Student: The target is ribonuclease VapC from Verrucomicrobiales: MKDLVLVDSSAWVEAGRVGGSPDIIARVEGLISSGLAAMTEPVWMELYQGIRGKREEARLEVTRSLCVWLECDAACWQEAARTARICLRSGANVPFGDVLVHACARRHGVELLEKDRHFAMIAAALRK

The starting binder is: MTKEEFFATVAEMLRTLPPDEFLAEMDRIVDSVDFEPDDLSTVASLLSEISRRLRVSPDSRPGLPRLARRLADKLAQ

Modelled complex:
Amino acid sequence: MKDLVLVDSSAWVEAGRVGGSPDIIARVEGLISSGLAAMTEPVWMELYQGIRGKREEARLEVTRSLCVWLECDAACWQEAARTARICLRSGANVPFGDVLVHACARRHGVELLEKDRHFAMIAAALRK
Amino acid sequence: MTKEEFFATVAEMLRTLPPDEFLAEMDRIVDSVDFEPDDLSTVASLLSEISRRLRVSPDSRPGLPRLARRLADKLAQ
Repeated sequence: MKDLVLVDSSAWVEAGRVGGSPDIIARVEGLISSGLAAMTEPVWMELYQGIRGKREEARLEVTRSLCVWLECDAACWQEAARTARICLRSGANVPFGDVLVHACARRHGVELLEKDRHFAMIAAALRK
Repeated sequence: MTKEEFFATVAEMLRTLPPDEFLAEMDRIVDSVDFEPDDLSTVASLLSEISRRLRVSPDSRPGLPRLARRLADKLAQ
């Protein structure tokens, strides 16, 4: 679905942070309320590794249950590999997780909501 | 009500009620049931099913995040 928005872990963290961006908070809440928030394996893994206790685990599992799941499949991994090579050759030092999330959004044809400058670096590298 | 009665009731309501009536009825019965921490996977699975079924009724979805947070809080004590 083209109306879905893949929410990167940086946006999830920003939405939950004390003093987080009001625009990100409102956007994430609106996406959840509208049924348009999407989740994928690399984002889930990053969020899950940061859980500090049972309350956070329950809240995260419940949030996941409200999301549309976009599979990070073999095609996503292949796209990520090509993108990572381009980034490296252009001098863009970007974590592989961000490249994979970017590739997943691209392969599913959805918008990516994020608060991480690395995504702009990926986009710039790909324009060359 | 017991957990077993709750899950059976919710399954029937999903089959028989329009989405807005379903969510209103859920608001009424959630406080009548207690969960244990090991119910988390069962509750998460239920919410996933509810979310899938309500995806075609977007006017009703605004109540779903509130229901989900109430269930998470009950699971966490």

Where is the site?

Tutor: It covers target residues Ile32 to Gly35 and Lys54 to Val68, mostly helical. All structures and binding effects here are computed predictions, not measurements. Each mutant is compared with the template, the best design so far.

Student: What do p.Leu40Gly, p.Pro62Thr and p.Ala76Tyr do to the binder?

Tutor: The starting template has no reliable placement on the target, so its residues have no assignable contacts. This mutant ranks worse and is also unplaced, with no single substitution to blame.

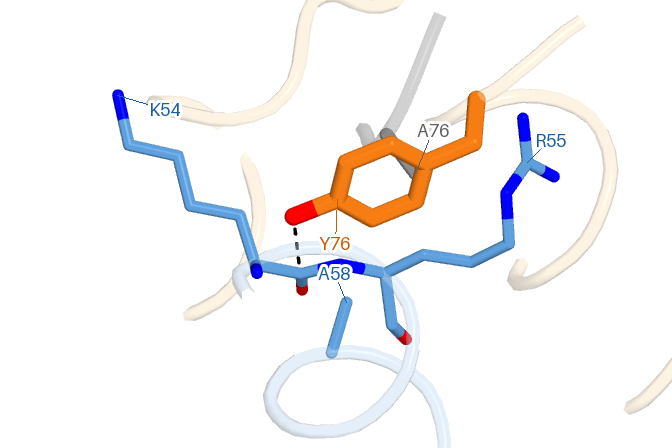
Binder p.Ala76Tyr near target Lys54, Arg55 and Ala58, with the old side chain gray, the new one orange and target residues blue. Throughout, dashed lines are the polar contacts of just the one model drawn; some don't hold up in repeat predictions, and the text doesn't count them.

Student: And p.Ser48Gly, in helix 3?

Tutor: Predicted affinity is about unchanged. The pose remains uncertain, and the template stays.

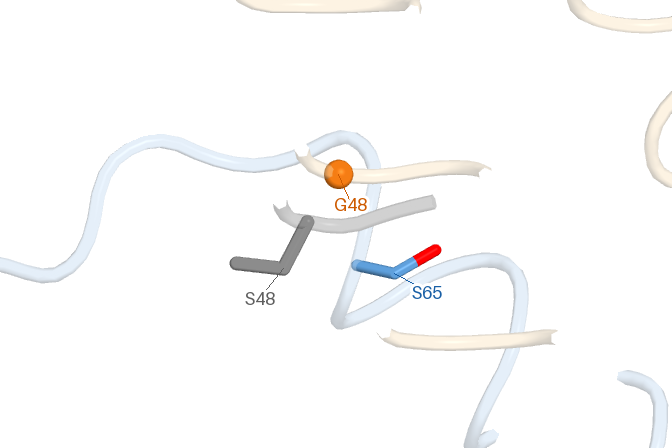
Binder p.Ser48Gly beside target Ser65.

Student: How about p.Leu40Val with p.Arg61Lys?

Tutor: The pair ranks worse. Both are conservative, but without a dependable pose, contacts cannot explain the loss.

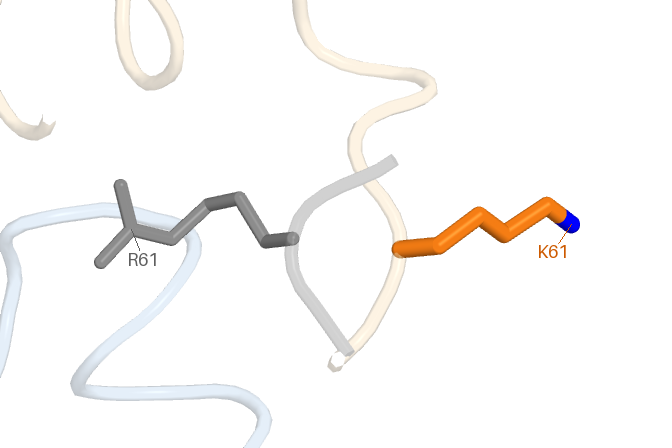
Binder p.Arg61Lys, with the old binder overlaid on the new pose and no target residue near enough to draw.

Student: What about p.Leu75Lys, in helix 4?

Tutor: Putting a charge in place of this hydrophobic side chain gives lower predicted affinity, and the binder is still unplaced.

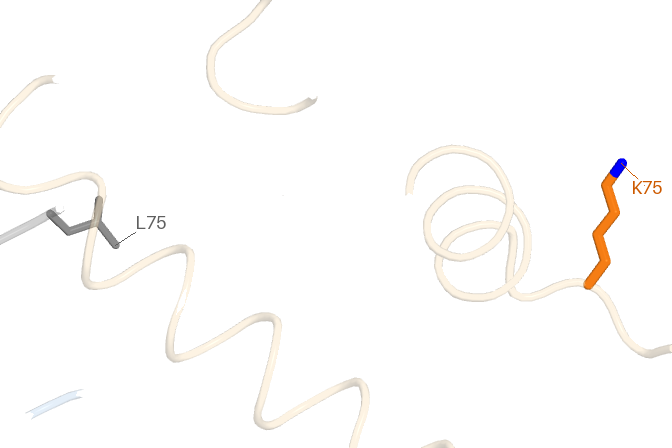
Binder p.Leu75Lys, with the old binder overlaid on the new pose and no target residue within drawing range.

Student: And p.Leu47Ser with p.Pro65Trp?

Tutor: These alter helices 3 and 4 together, and the mutant ranks worse. No trustworthy pose emerges to say why.

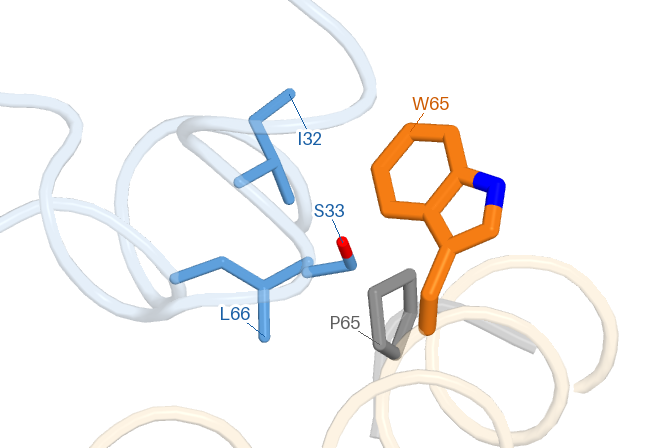
Binder p.Pro65Trp near target Ile32, Ser33 and Leu66.

Student: What does p.Leu47His do alone?

Tutor: Predicted affinity is lower, with the placement unresolved. Both replacements for Leu47 are more polar, so its hydrophobic character may matter.

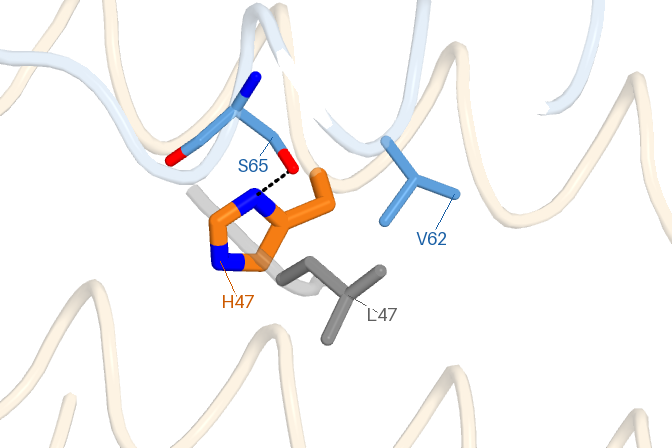
Binder p.Leu47His near target Val62 and Ser65.

Student: And p.Ala68Gly?

Tutor: Removing this methyl group from helix 4 leaves the ranking about level and the pose uncertain. The starting design remains the template.

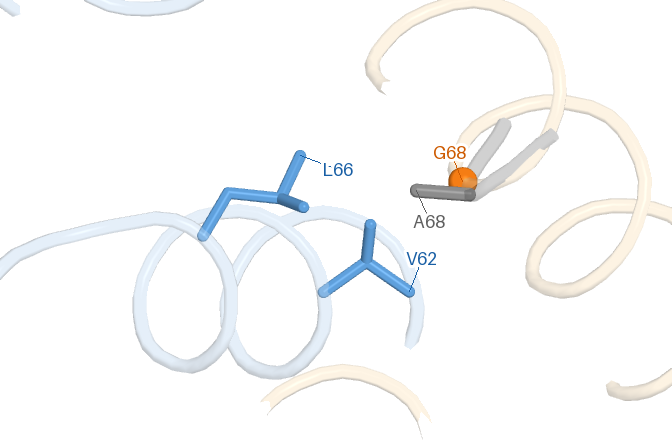
Binder p.Ala68Gly near target Val62 and Leu66.

Student: What about p.Pro62Ala?

Tutor: Pro62, early in helix 4, has no known partner. The mutant ranks better and becomes the template. The binder now has a credible pose, with Ala62 grazing target Ser33. So small a contact explains little; perhaps alanine lets the helix start in a more suitable shape.

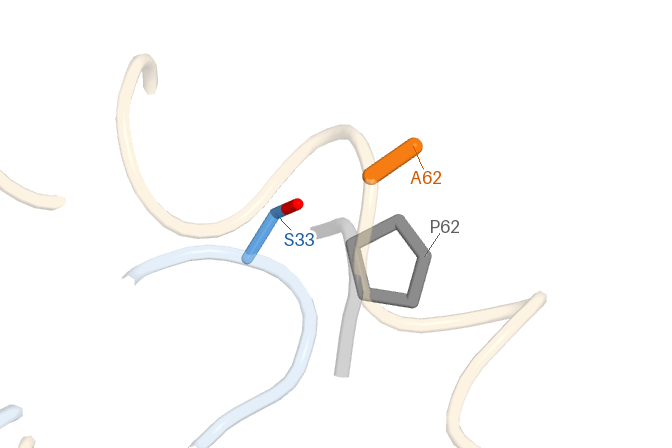
Binder p.Pro62Ala beside target Ser33.

Student: And p.Leu75Val?

Tutor: Leu75 only brushes target Ala58. With valine, predicted affinity is much higher, and the substitution is kept. Val75 makes no persistent target contact. Binder Arg61 loses a hydrogen bond to the backbone of target Ile32, while its own backbone gains one to target Ser33. A smaller residue that stays hydrophobic, unlike lysine, may let the helices settle differently.

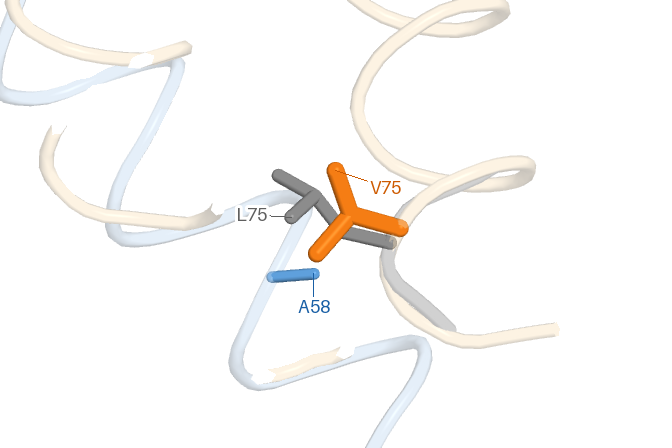
Binder p.Leu75Val near target Ala58.

Student: How do p.Glu49Asp and p.Pro65Leu fare?

Tutor: Glu49 has no lasting target contact, whereas Pro65 rests against target Glu29 and Ile32. The mutant ranks far worse and loses its defined pose. Leucine may fit poorly where the compact ring sits, though aspartate could also weaken helix 3.

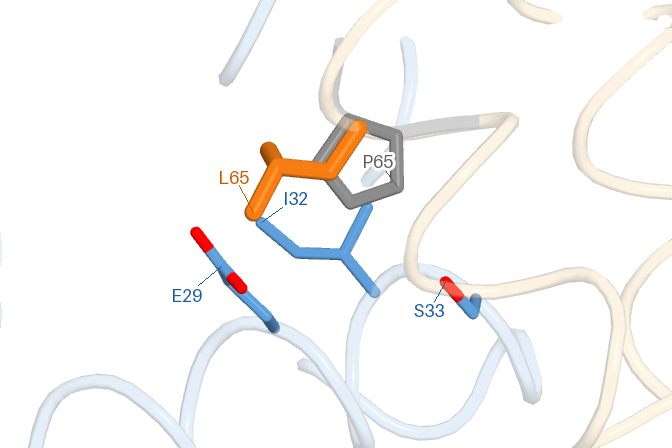
Binder p.Pro65Leu, overlaid on the earlier design's pose, near target Glu29, Ile32 and Ser33.

Student: And p.Ser51Thr?

Tutor: Ser51, in helix 3, lightly touches target Ile32, Gly35 and Leu66. Predicted affinity is much lower, and the placement becomes unreliable. Threonine keeps the hydroxyl, so its extra methyl group probably crowds a tight spot or strains the helix.

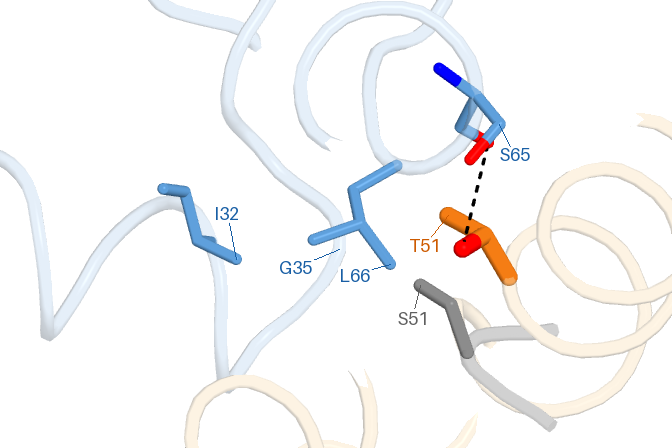
Binder p.Ser51Thr among target Ile32, Gly35, Ser65 and Leu66.

Student: What about p.Leu40Arg with p.Asp73Glu?

Tutor: Leu40 lies against target Ala58 and Glu61, and Asp73 forms a salt bridge with target Arg59. Together the substitutions rank far worse, leaving no clear pose. Arginine may spoil the nonpolar packing, or the longer glutamate may misalign the bridge.

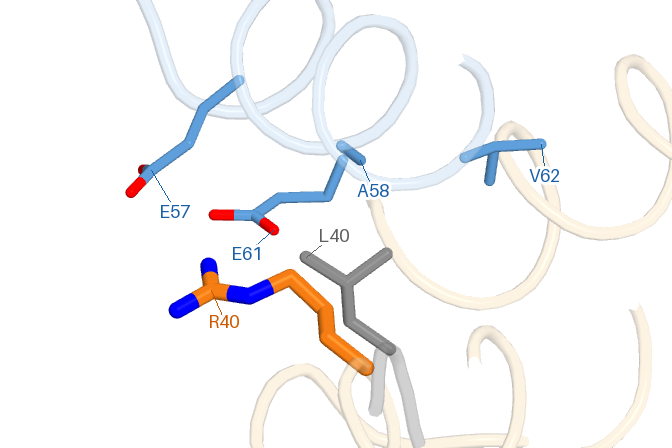
Binder p.Leu40Arg near target Glu57, Ala58, Glu61 and Val62.

Student: And p.Ala68Phe with p.Ala72Trp?

Tutor: Ala68 skims target Val62 and Leu66, while Ala72 nestles against target Ala58, Arg59 and Val62. Here predicted affinity is far lower, and the pose is lost. Helix 4 probably lies too close to the target for one or both aromatic rings.

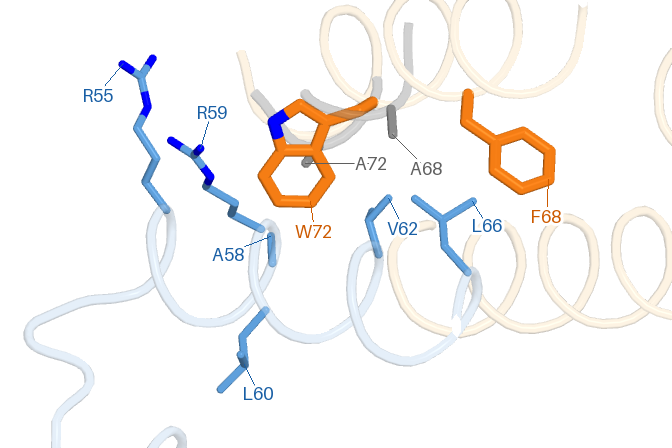
Binder p.Ala68Phe and p.Ala72Trp facing target Ala58, Arg59, Val62 and Leu66.

Student: What happens with p.Thr42Gly, p.Leu46Met and p.Ser48Gly?

Tutor: Thr42 and Leu46 have no consistent target partners; Ser48 sits against target Ser65 and hydrogen-bonds to its backbone. The mutant ranks better, so all three carry forward. Gly48 just brushes that serine, and Gly42 and Met46 still make no stable contact, so the contacts do not explain the gain. Alone, p.Ser48Gly is about neutral, but that is on the starting template.

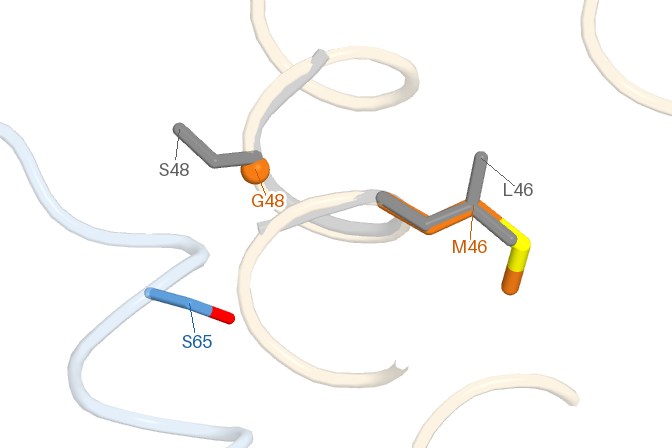
Binder p.Ser48Gly and p.Leu46Met, with target Ser65.

Student: And p.Val56Gly with p.Arg61Tyr?

Tutor: Val56, in the loop between helices 3 and 4, leans on target Ser33. Arg61 contacts target Gly30, and its backbone hydrogen-bonds to target Ser33. Predicted affinity is much higher, making this the template. Gly56 has no regular contact, but Tyr61 covers target Ser33, Ser34 and Gly35 and hydrogen-bonds to the backbone of target Leu66. Binder Arg55 gains a bond to that backbone too and packs against target Val68. Binder Leu40 reaches target Glu57, while binder Ala44 loses its backbone bond to target Ser65. The ring may suit this patch of small residues, with glycine freeing the loop, but neither substitution is isolated.

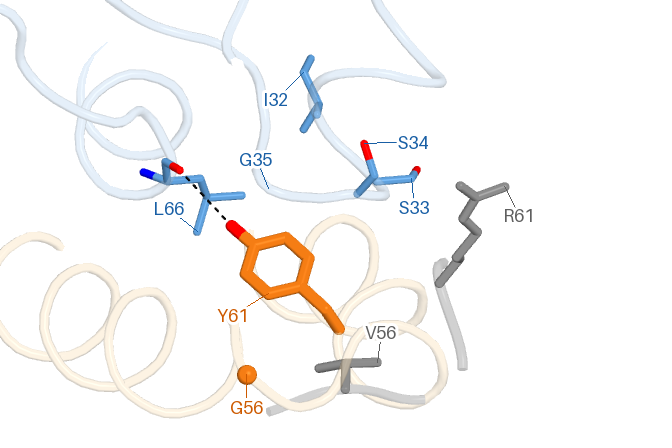
Binder p.Arg61Tyr and p.Val56Gly, with the old binder overlaid on the new pose, near target Ser33, Ser34, Gly35 and Leu66.

Student: What about p.Leu47Trp?

Tutor: Leu47 packs against target Val62. The mutant ranks far worse and cannot be placed reliably. Tryptophan is probably too large; with the serine and histidine results, this suggests a need for a medium-sized aliphatic residue.

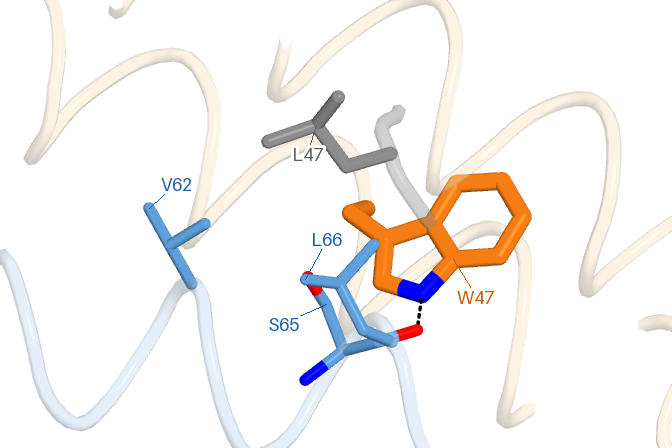
Binder p.Leu47Trp near target Val62, Ser65 and Leu66.

Student: Which design is best overall?

Tutor: The one carrying p.Thr42Gly, p.Leu46Met, p.Ser48Gly, p.Val56Gly, p.Arg61Tyr, p.Pro62Ala and p.Leu75Val. It ranks far better than the start, and its interface is modelled with confidence. Its sequence is: MTKEEFFATVAEMLRTLPPDEFLAEMDRIVDSVDFEPDDLSGVASMLGEISRRLRGSPDSYAGLPRLARRLADKVAQ

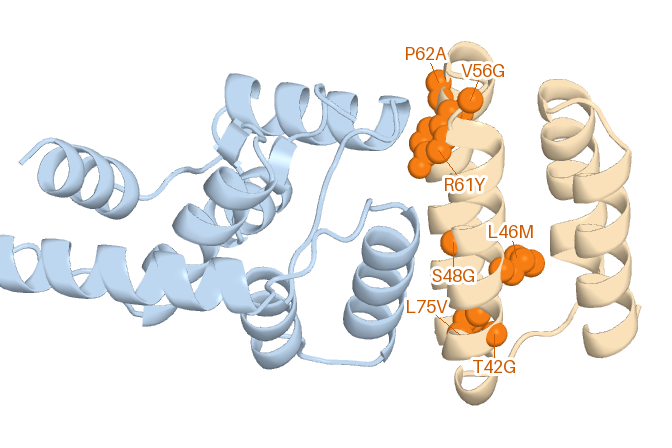
The whole final complex, with the target pale blue, the binder pale orange and side chains that differ from the start as orange spheres.

Student: So what does this target want from a binder?

Tutor: The predictions favor a close, nonpolar fit along binder helices 3 and 4. Leu40 covers target Glu57, Ala58 and Glu61; Leu47 and Ala72 meet target Val62; and Leu64, Pro65 and Ala68 gather around target Leu66.

Binder Ser51, Arg55 and Tyr61 supply hydrogen bonds to that leucine's backbone, and this arginine also bonds to the backbone of target Gly35. Acidic Asp73 bridges target Arg55 and Arg59, although binder Arg69 brings a like charge close to the latter. At the margins, the predictions favor Ala62 and Val75.

They disfavor threonine at binder position 51, histidine or tryptophan at 47, and lysine at 75. With less certainty, because those substitutions come in combinations, they also argue against replacing Leu40, Pro65 or Asp73, or putting bulky rings at 68 and 72.